Q: The target is DNA mismatch repair protein MutT from Micrococcales.

Target sequence: MADQHPLAADVWVFSPGFESVLVVEHRWRGLVPPGGRVEEGETPREAASRELREETGLDLDLGERPAFAALRSYRSDWPVTLGLSYWAIAETEAALRPEPGQPARWVLIDDHWRTFHPDDARVMRRFVAELCARKETAR

Starting minibinder sequence: MKKFKTKEEYKKDYREKLKKKFGVEKPKKIEGDIDYYNIEILGKNFSVEVNYYSKGFLIYTIIPIIDSGMEVSEKKYKKILKELDN

Folding the sequences together gives this model.
Amino acid sequence: MADQHPLAADVWVFSPGFESVLVVEHRWRGLVPPGGRVEEGETPREAASRELREETGLDLDLGERPAFAALRSYRSDWPVTLGLSYWAIAETEAALRPEPGQPARWVLIDDHWRTFHPDDARVMRRFVAELCARKETAR
Amino acid sequence: MKKFKTKEEYKKDYREKLKKKFGVEKPKKIEGDIDYYNIEILGKNFSVEVNYYSKGFLIYTIIPIIDSGMEVSEKKYKKILKELDN
């Protein structure tokens, strides 16, 4: 039987020192990582890569496995959405080619930025802290 | 989802559901509206956050336990989240 949860994928692109993260200015959601709906015929990882390229112009190697996942209830009468979050590293000097009307820009990871999903930023910061603690001697 | 008059009523109900389903007596840590658990799901251990912050919307966050070296595929994440969902 087909899975009934809507499926989304995004990618948190960090600067090499994990001081900054790449966001897009979504007209309804505010500052969010590049991402979107998983289309028929593609995996969540493929969707994350596609959305990253479409929304920022970046073509980055994402690992085969997501870093974290979430189920989100937006309304009591809507299906619960499953989101898979990948990550990558890019230089802040990399040329960006955002979609018209949706700027892409770097923000400091520790700044408070406005977003429809403020819990995503907190979860991402926790992920980075755990990752950095594990890789304290390697980058 | 069942309607609750307060966030605290929802938290109590959900904690009891996790206790019954996974045998976890209580969260290992509580910070405001976030419960932290270590839960075994489908034979693997996970750090699970249950976040009640969105005004009665439940957000599950599953973060693999990094120091255990455990990694989880996309397909496995989907199964895990179904086990957490009612």
């Amino acid at each position: 039987m087909a899975d009934q949860h809507p499926l989304a994928a995004d990618v948190w692109v960090f600067s090499p020192g994990f001081e900054s993260v790449l966001v897009v200015e979504h007209r309804w959601r505010g500052l969010v990582p590049p991402g979107g709906r998983v289309e028929e015929g593609e995996t969540p990882r493929e969707a994350a890569s596609r959305e990253l390229r479409e929304e920022t112009g970046l073509d980055l190697d994402l690992g085969e496995r997501p870093a974290f996942a979430a189920l989100r209830s937006y309304r009591s009468d809507w299906p619960v959405t499953l989101g898979l979050s990948y990550w990558a590293i890019a230089e802040t000097e990399a040329a960006l080619r955002p979609e018209p009307g949706q700027p892409a820009r770097w923000v400091l990871i520790d700044d408070h930025w406005r977003t429809f999903h403020p819990d995503d930023a907190r979860v991402m910061r926790r992920f980075v802290a755990e990752l950095c603690a594990r890789k304290e001697t390697a980058r | 989802m069942k309607k609750f008059k307060t966030k605290e009523e929802y938290k109590k109900d959900y904690r009891e559901k996790l206790k019954k389903k996974f045998g976890v007596e209580k969260p290992k840590k509580i910070e405001g509206d976030i419960d932290y658990y270590n839960i075994e799901i489908l034979g693997k251990n996970f750090s699970v956050e249950v976040n009640y912050y969105s005004k009665g919307f439940l957000i599950y966050t599953i973060i693999p336990i990094i120091d255990s070296g455990m990694e989880v595929s996309e397909k496995k994440y989907k199964k895990i989240l179904k086990e957490l969902d009612n």

A: All structures and binding outcomes here are computed predictions, not measurements.

Q: What does S68P+K78L do to the starting design?

A: The predicted effect is strongly positive, and this candidate becomes the running best. The start has no reliable placement on the target. Now Leu78, in the binder's second helix, rests against target Leu7 and Leu84, which plausibly suit leucine better than charged lysine. The binder's loop residue Pro68 only grazes target Arg134, though either substitution may contribute.

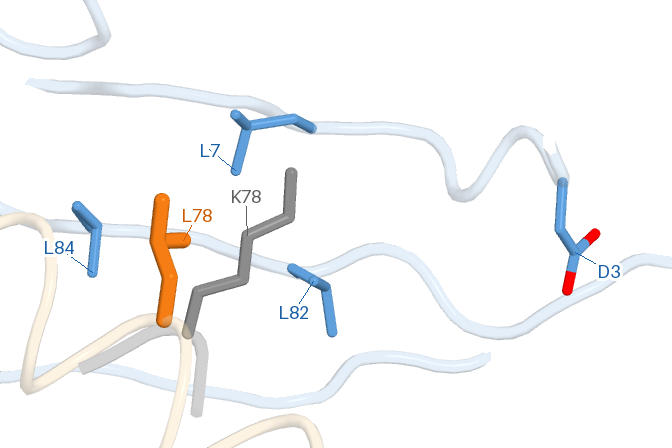
K78L beside target Leu7, Leu82 and Leu84, with the old side chain gray, the new one orange and target residues blue. The close-ups each come from a single predicted structure, whose polar contacts are dashed; the text goes by what most predictions agree on, which may be fewer bonds.

Q: What about S47R+E49R+L78K?

A: This is expected to be a much weaker binder. In its third strand, Arg47 trades a hydrogen bond to target Arg126 for likely repulsion from Arg122. Binder Arg49 pairs with target Asp119, abandoning glutamate's salt bridges to Arg122 and Arg126. Binder Lys78 loses the leucine packing, and the pose shifts.

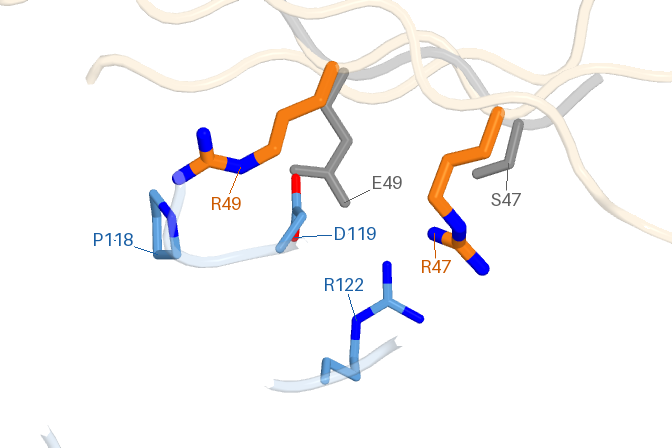
E49R and S47R near target Pro118, Asp119 and Arg122, with the old binder overlaid on the new pose.

Q: How does Y36F+E74R fare?

A: It is far less likely to bind, by the model, and has no dependable pose. Binder Tyr36 only brushes the target, but Glu74, in the second helix, hydrogen-bonds to target Tyr86 and the Arg45 backbone. A longer, positive side chain probably fits poorly there.

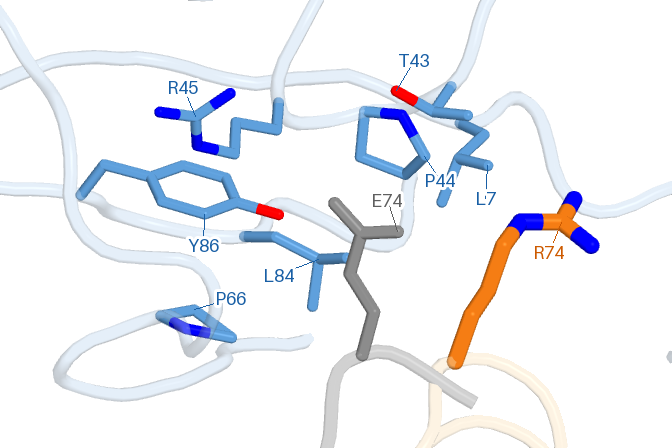
E74R among target Pro44, Arg45, Pro66 and Tyr86.

Q: And L58P+L78K?

A: The pair is predicted to be severely damaging, leaving no convincing complex. In the running best, loop residue Leu58 lies against target Arg72 and His117. Proline may distort that loop, while lysine again brings charge to a nonpolar patch.

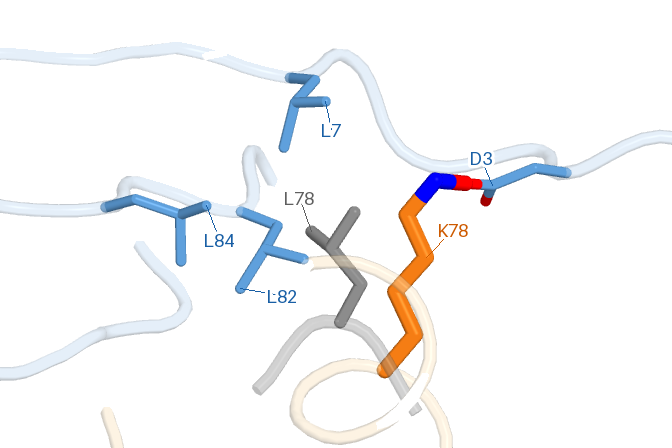
L78K beside target Leu7, Leu82 and Leu84.

Q: What happens with E49Q+I62L+L84V?

A: The predicted effect is strongly negative. The binder's neutral Gln49 cannot keep the arginine salt bridges, and its fourth-strand Leu62 loses isoleucine's contact with target Val123. Closer packing of binder Val84 on target Leu71 apparently cannot compensate.

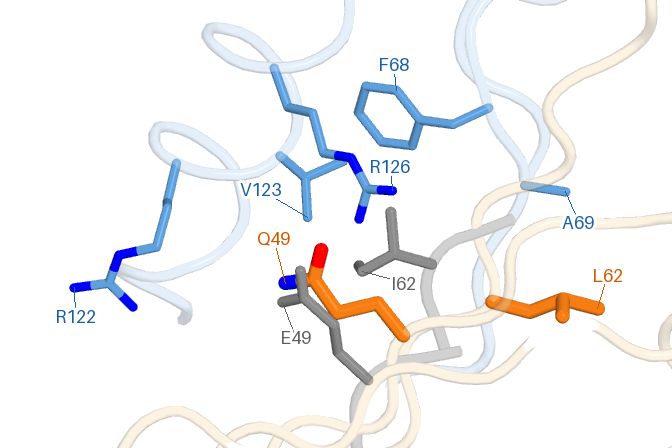
I62L and E49Q near target Arg122, Val123 and Arg126.

Q: What comes of I62E+I63M+L78P?

A: A far weaker binder is expected, with no trustworthy placement. Binder Glu62 puts charge where isoleucine meets target Val123, and Pro78 may disrupt the binder's helix. Its Ile63 has no steady target contact beforehand, so methionine's part is unclear.

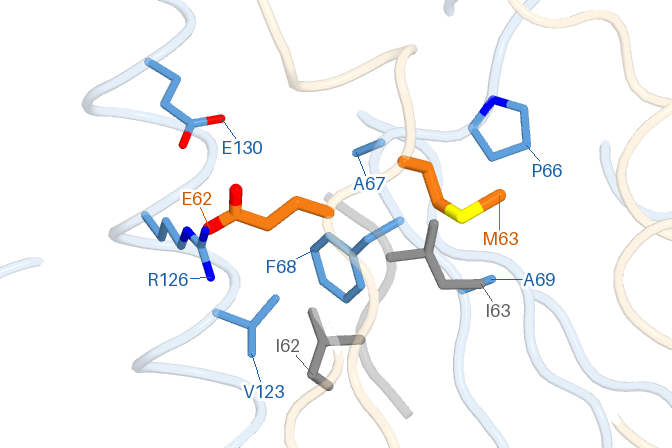
I63M and I62E overlaid on the earlier pose, near target Phe68, Ala69 and Val123.

Q: How about F57V+V72L+Y77K?

A: By the model, binding is much less likely. Tyr77, in the binder's second helix, covers target Pro66, Phe68, Ala69 and Leu84, whereas lysine keeps only Pro66. That loss may outweigh a new backbone hydrogen bond from binder Val57 to target Ser73. Binder Leu72 makes no lasting contact.

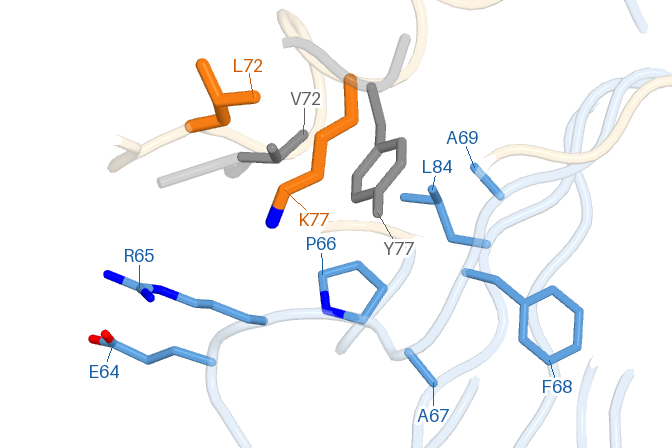
Y77K and V72L near target Pro66, Phe68, Ala69 and Leu84.

Q: What does E74S+L78E do?

A: It is predicted to be very damaging, and no reliable pose emerges. Serine is probably too short to replace binder Glu74's contacts, while Glu78 would press a charge against the target's leucines.

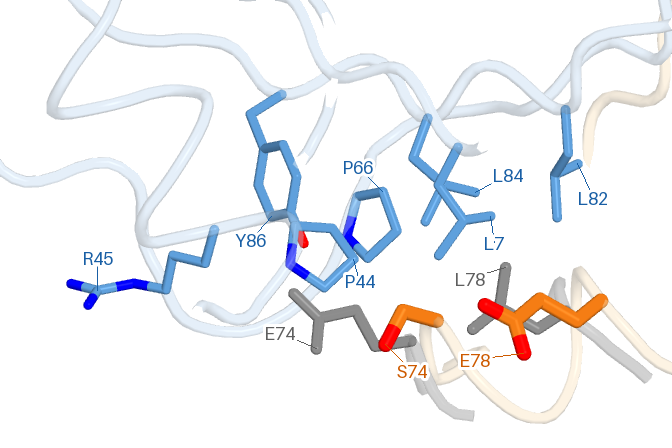
E74S and L78E near target Leu7, Arg45, Leu84 and Tyr86.

Q: And F57Q+E71H+E74L?

A: The predicted effect is sharply negative, with the placement again uncertain. Binder loop residues Phe57 and Glu71 only skim the target, so suspicion falls on Leu74, whose side chain cannot form glutamate's hydrogen bonds.

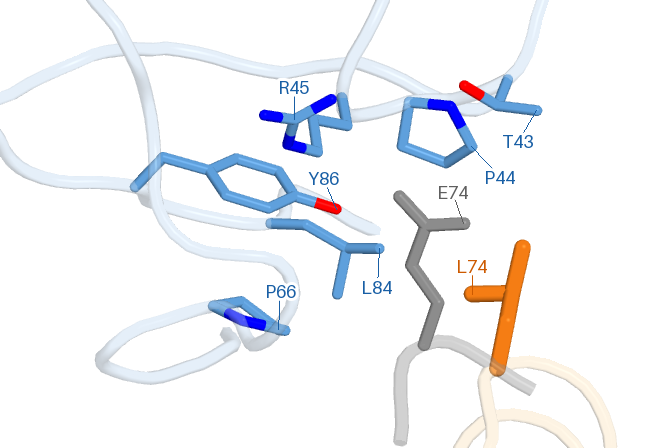
E74L among target Pro44, Arg45 and Tyr86.

Q: What about Y77L alone?

A: This candidate is expected to be a much stronger binder and becomes the running best. Leucine keeps target Pro66 and Leu84 while releasing Phe68 and Ala69. The pose shifts: binder Ile59 gains a backbone hydrogen bond to target Ser73 and packing against Arg75, though binder Glu74 loses target Pro44 and Arg45. A smaller, nonpolar side chain may let the fourth strand settle better.

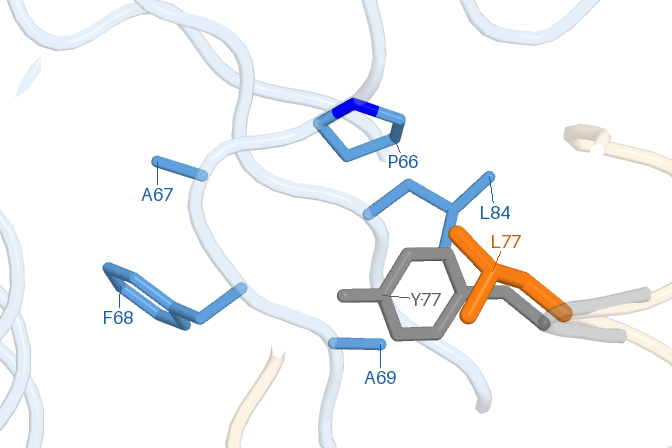
Y77L beside target Pro66, Phe68, Ala69 and Leu84.

Q: How does F57V+Y60S compare with that?

A: It is less likely to bind, by the model. Binder position 57 moves from target Phe116 to Tyr74. Binder Ser60 hydrogen-bonds to target Asp119, giving up tyrosine's backbone bond and packing with Ser73. Neighboring backbone bonds also rearrange, suggesting less favorable strand pairing.

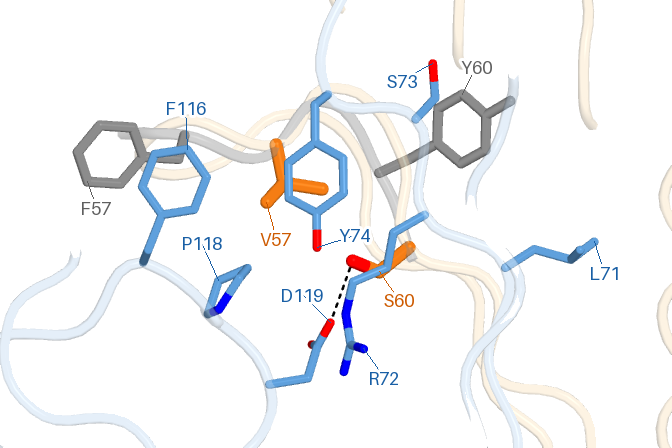
F57V and Y60S near target Ser73, Tyr74, Phe116 and Asp119, with the old binder overlaid on the new pose.

Q: And Y60R?

A: It is predicted to be tolerated, with little change, so the running best keeps Tyr60. Arginine preserves the backbone bond to target Ser73, which may matter more than the ring's packing.

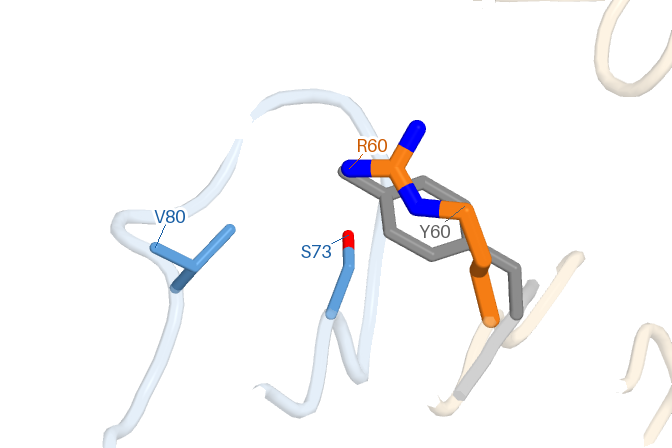
Y60R beside target Ser73 and Val80.

Q: What follows from E71D+V72M?

A: The predicted effect is negative. These binder loop positions hardly engage the target before or after, so their contacts do not explain it. Elsewhere, binder Ile62 loses its backbone bond to target Leu71.

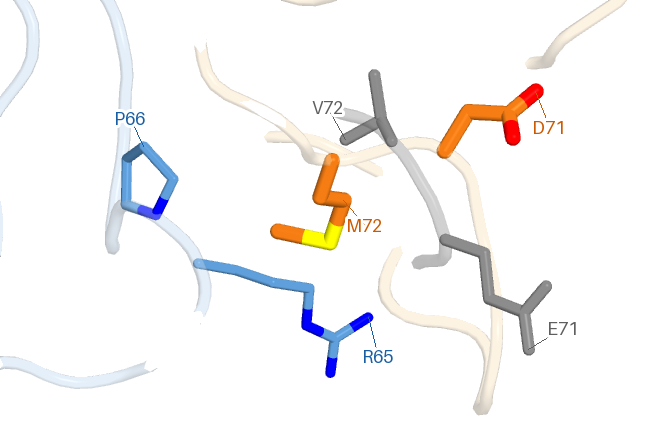
V72M and E71D near target Arg65 and Pro66.

Q: How does Y10T+P64F+L77V fare?

A: It is more likely to bind, by the model, and all three substitutions enter the running best. In the binder's fourth strand, Phe64 packs against target Ala69 and forms a backbone hydrogen bond with it, plausibly because it has the amide hydrogen proline lacks. Binder Val77 retains target Leu84, while Thr10 in the first helix has no steady contact. No substitution can be credited alone.

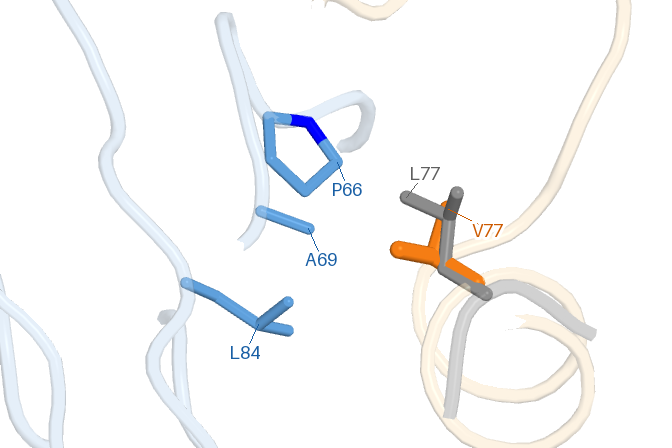
L77V beside target Pro66, Ala69 and Leu84.

Q: What about E49Q+I66L+E74D?

A: A weaker binder is expected. Its Leu66 keeps the backbone bond to target Ala67, and its Asp74 gains a salt bridge to target Arg45. Binder Gln49, however, forfeits the bridges to target Arg122 and Arg126, the likeliest cost.

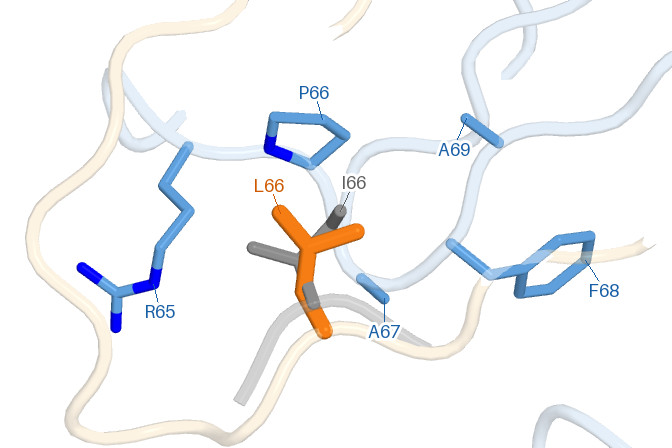
I66L near target Pro66, Ala67 and Phe68.

Q: What does L78F do?

A: It is predicted to be damaging. The ring keeps target Leu7 and Leu84 and reaches Pro44, but loses Leu82, as does binder Lys82. Shape seems to matter here as well as nonpolar character.

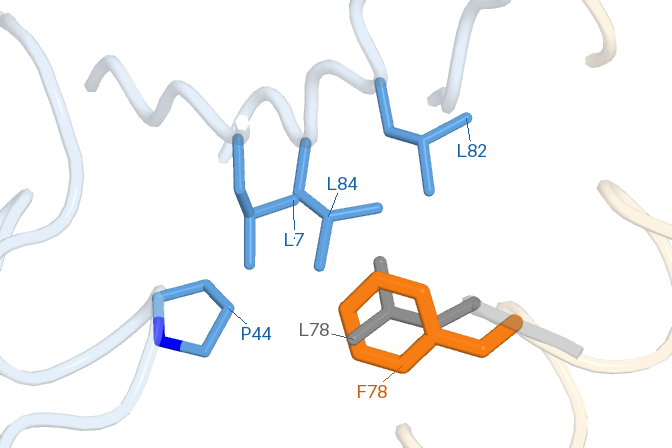
L78F among target Leu7, Pro44, Leu82 and Leu84.

Q: And P68E+L81I?

A: The predicted effect is strongly negative. Binder Glu68 gains a salt bridge to target Arg65 but loses Phe127. In the second helix, binder Ile81 loses target Ala70, and binder Leu78 leaves target Leu7. A looser loop or isoleucine's branching near the backbone could be responsible.

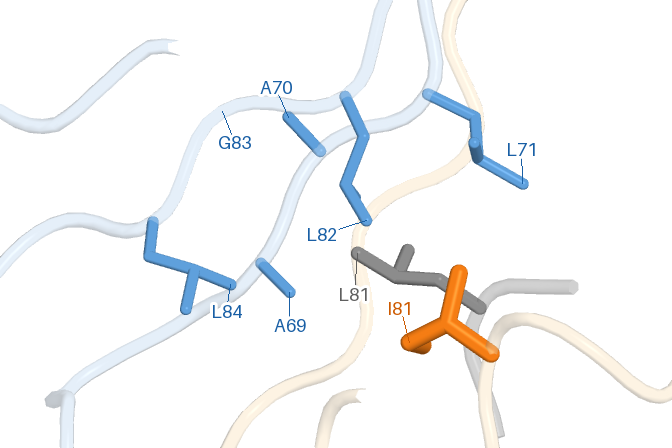
L81I beside target Ala69, Ala70, Leu71 and Leu82.

Q: Which candidate is best overall?

A: The one carrying Y10T+P64F+S68P+Y77V+K78L, expected to be a far stronger binder than the start: MKKFKTKEETKKDYREKLKKKFGVEKPKKIEGDIDYYNIEILGKNFSVEVNYYSKGFLIYTIIFIIDPGMEVSEKKVLKILKELDN

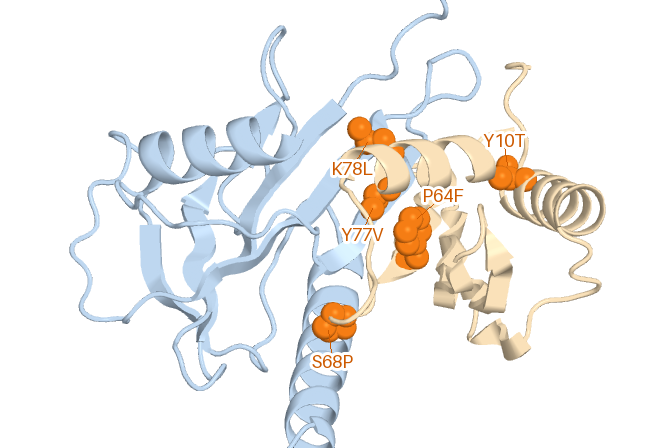
The whole final complex, with the target pale blue, the binder pale orange and side chains that differ from the start as orange spheres.

Q: What does this target want from a binder?

A: The predictions favor a largely nonpolar stretch at binder positions 59 to 66, pairing its backbone with target Ala67, Ala69, Leu71 and Ser73. Binder position 60 accepts tyrosine or arginine, and proline seems better placed at loop position 68 than at strand position 64.

On the second helix, they favor compact nonpolar leucine or valine at 77 and leucine at 78 and probably 81, facing the target's leucines. They also favor binder Glu49 opposite target Arg122 and Arg126, and binder Glu74 accepting hydrogen bonds from target Tyr86 and the Arg45 backbone.

They disfavor aromatic bulk at binder positions 77 and 78. Judging only from combined substitutions, they also disfavor charge at 62, 77 or 78, proline within that helix, and losing the acid at 49 or 74.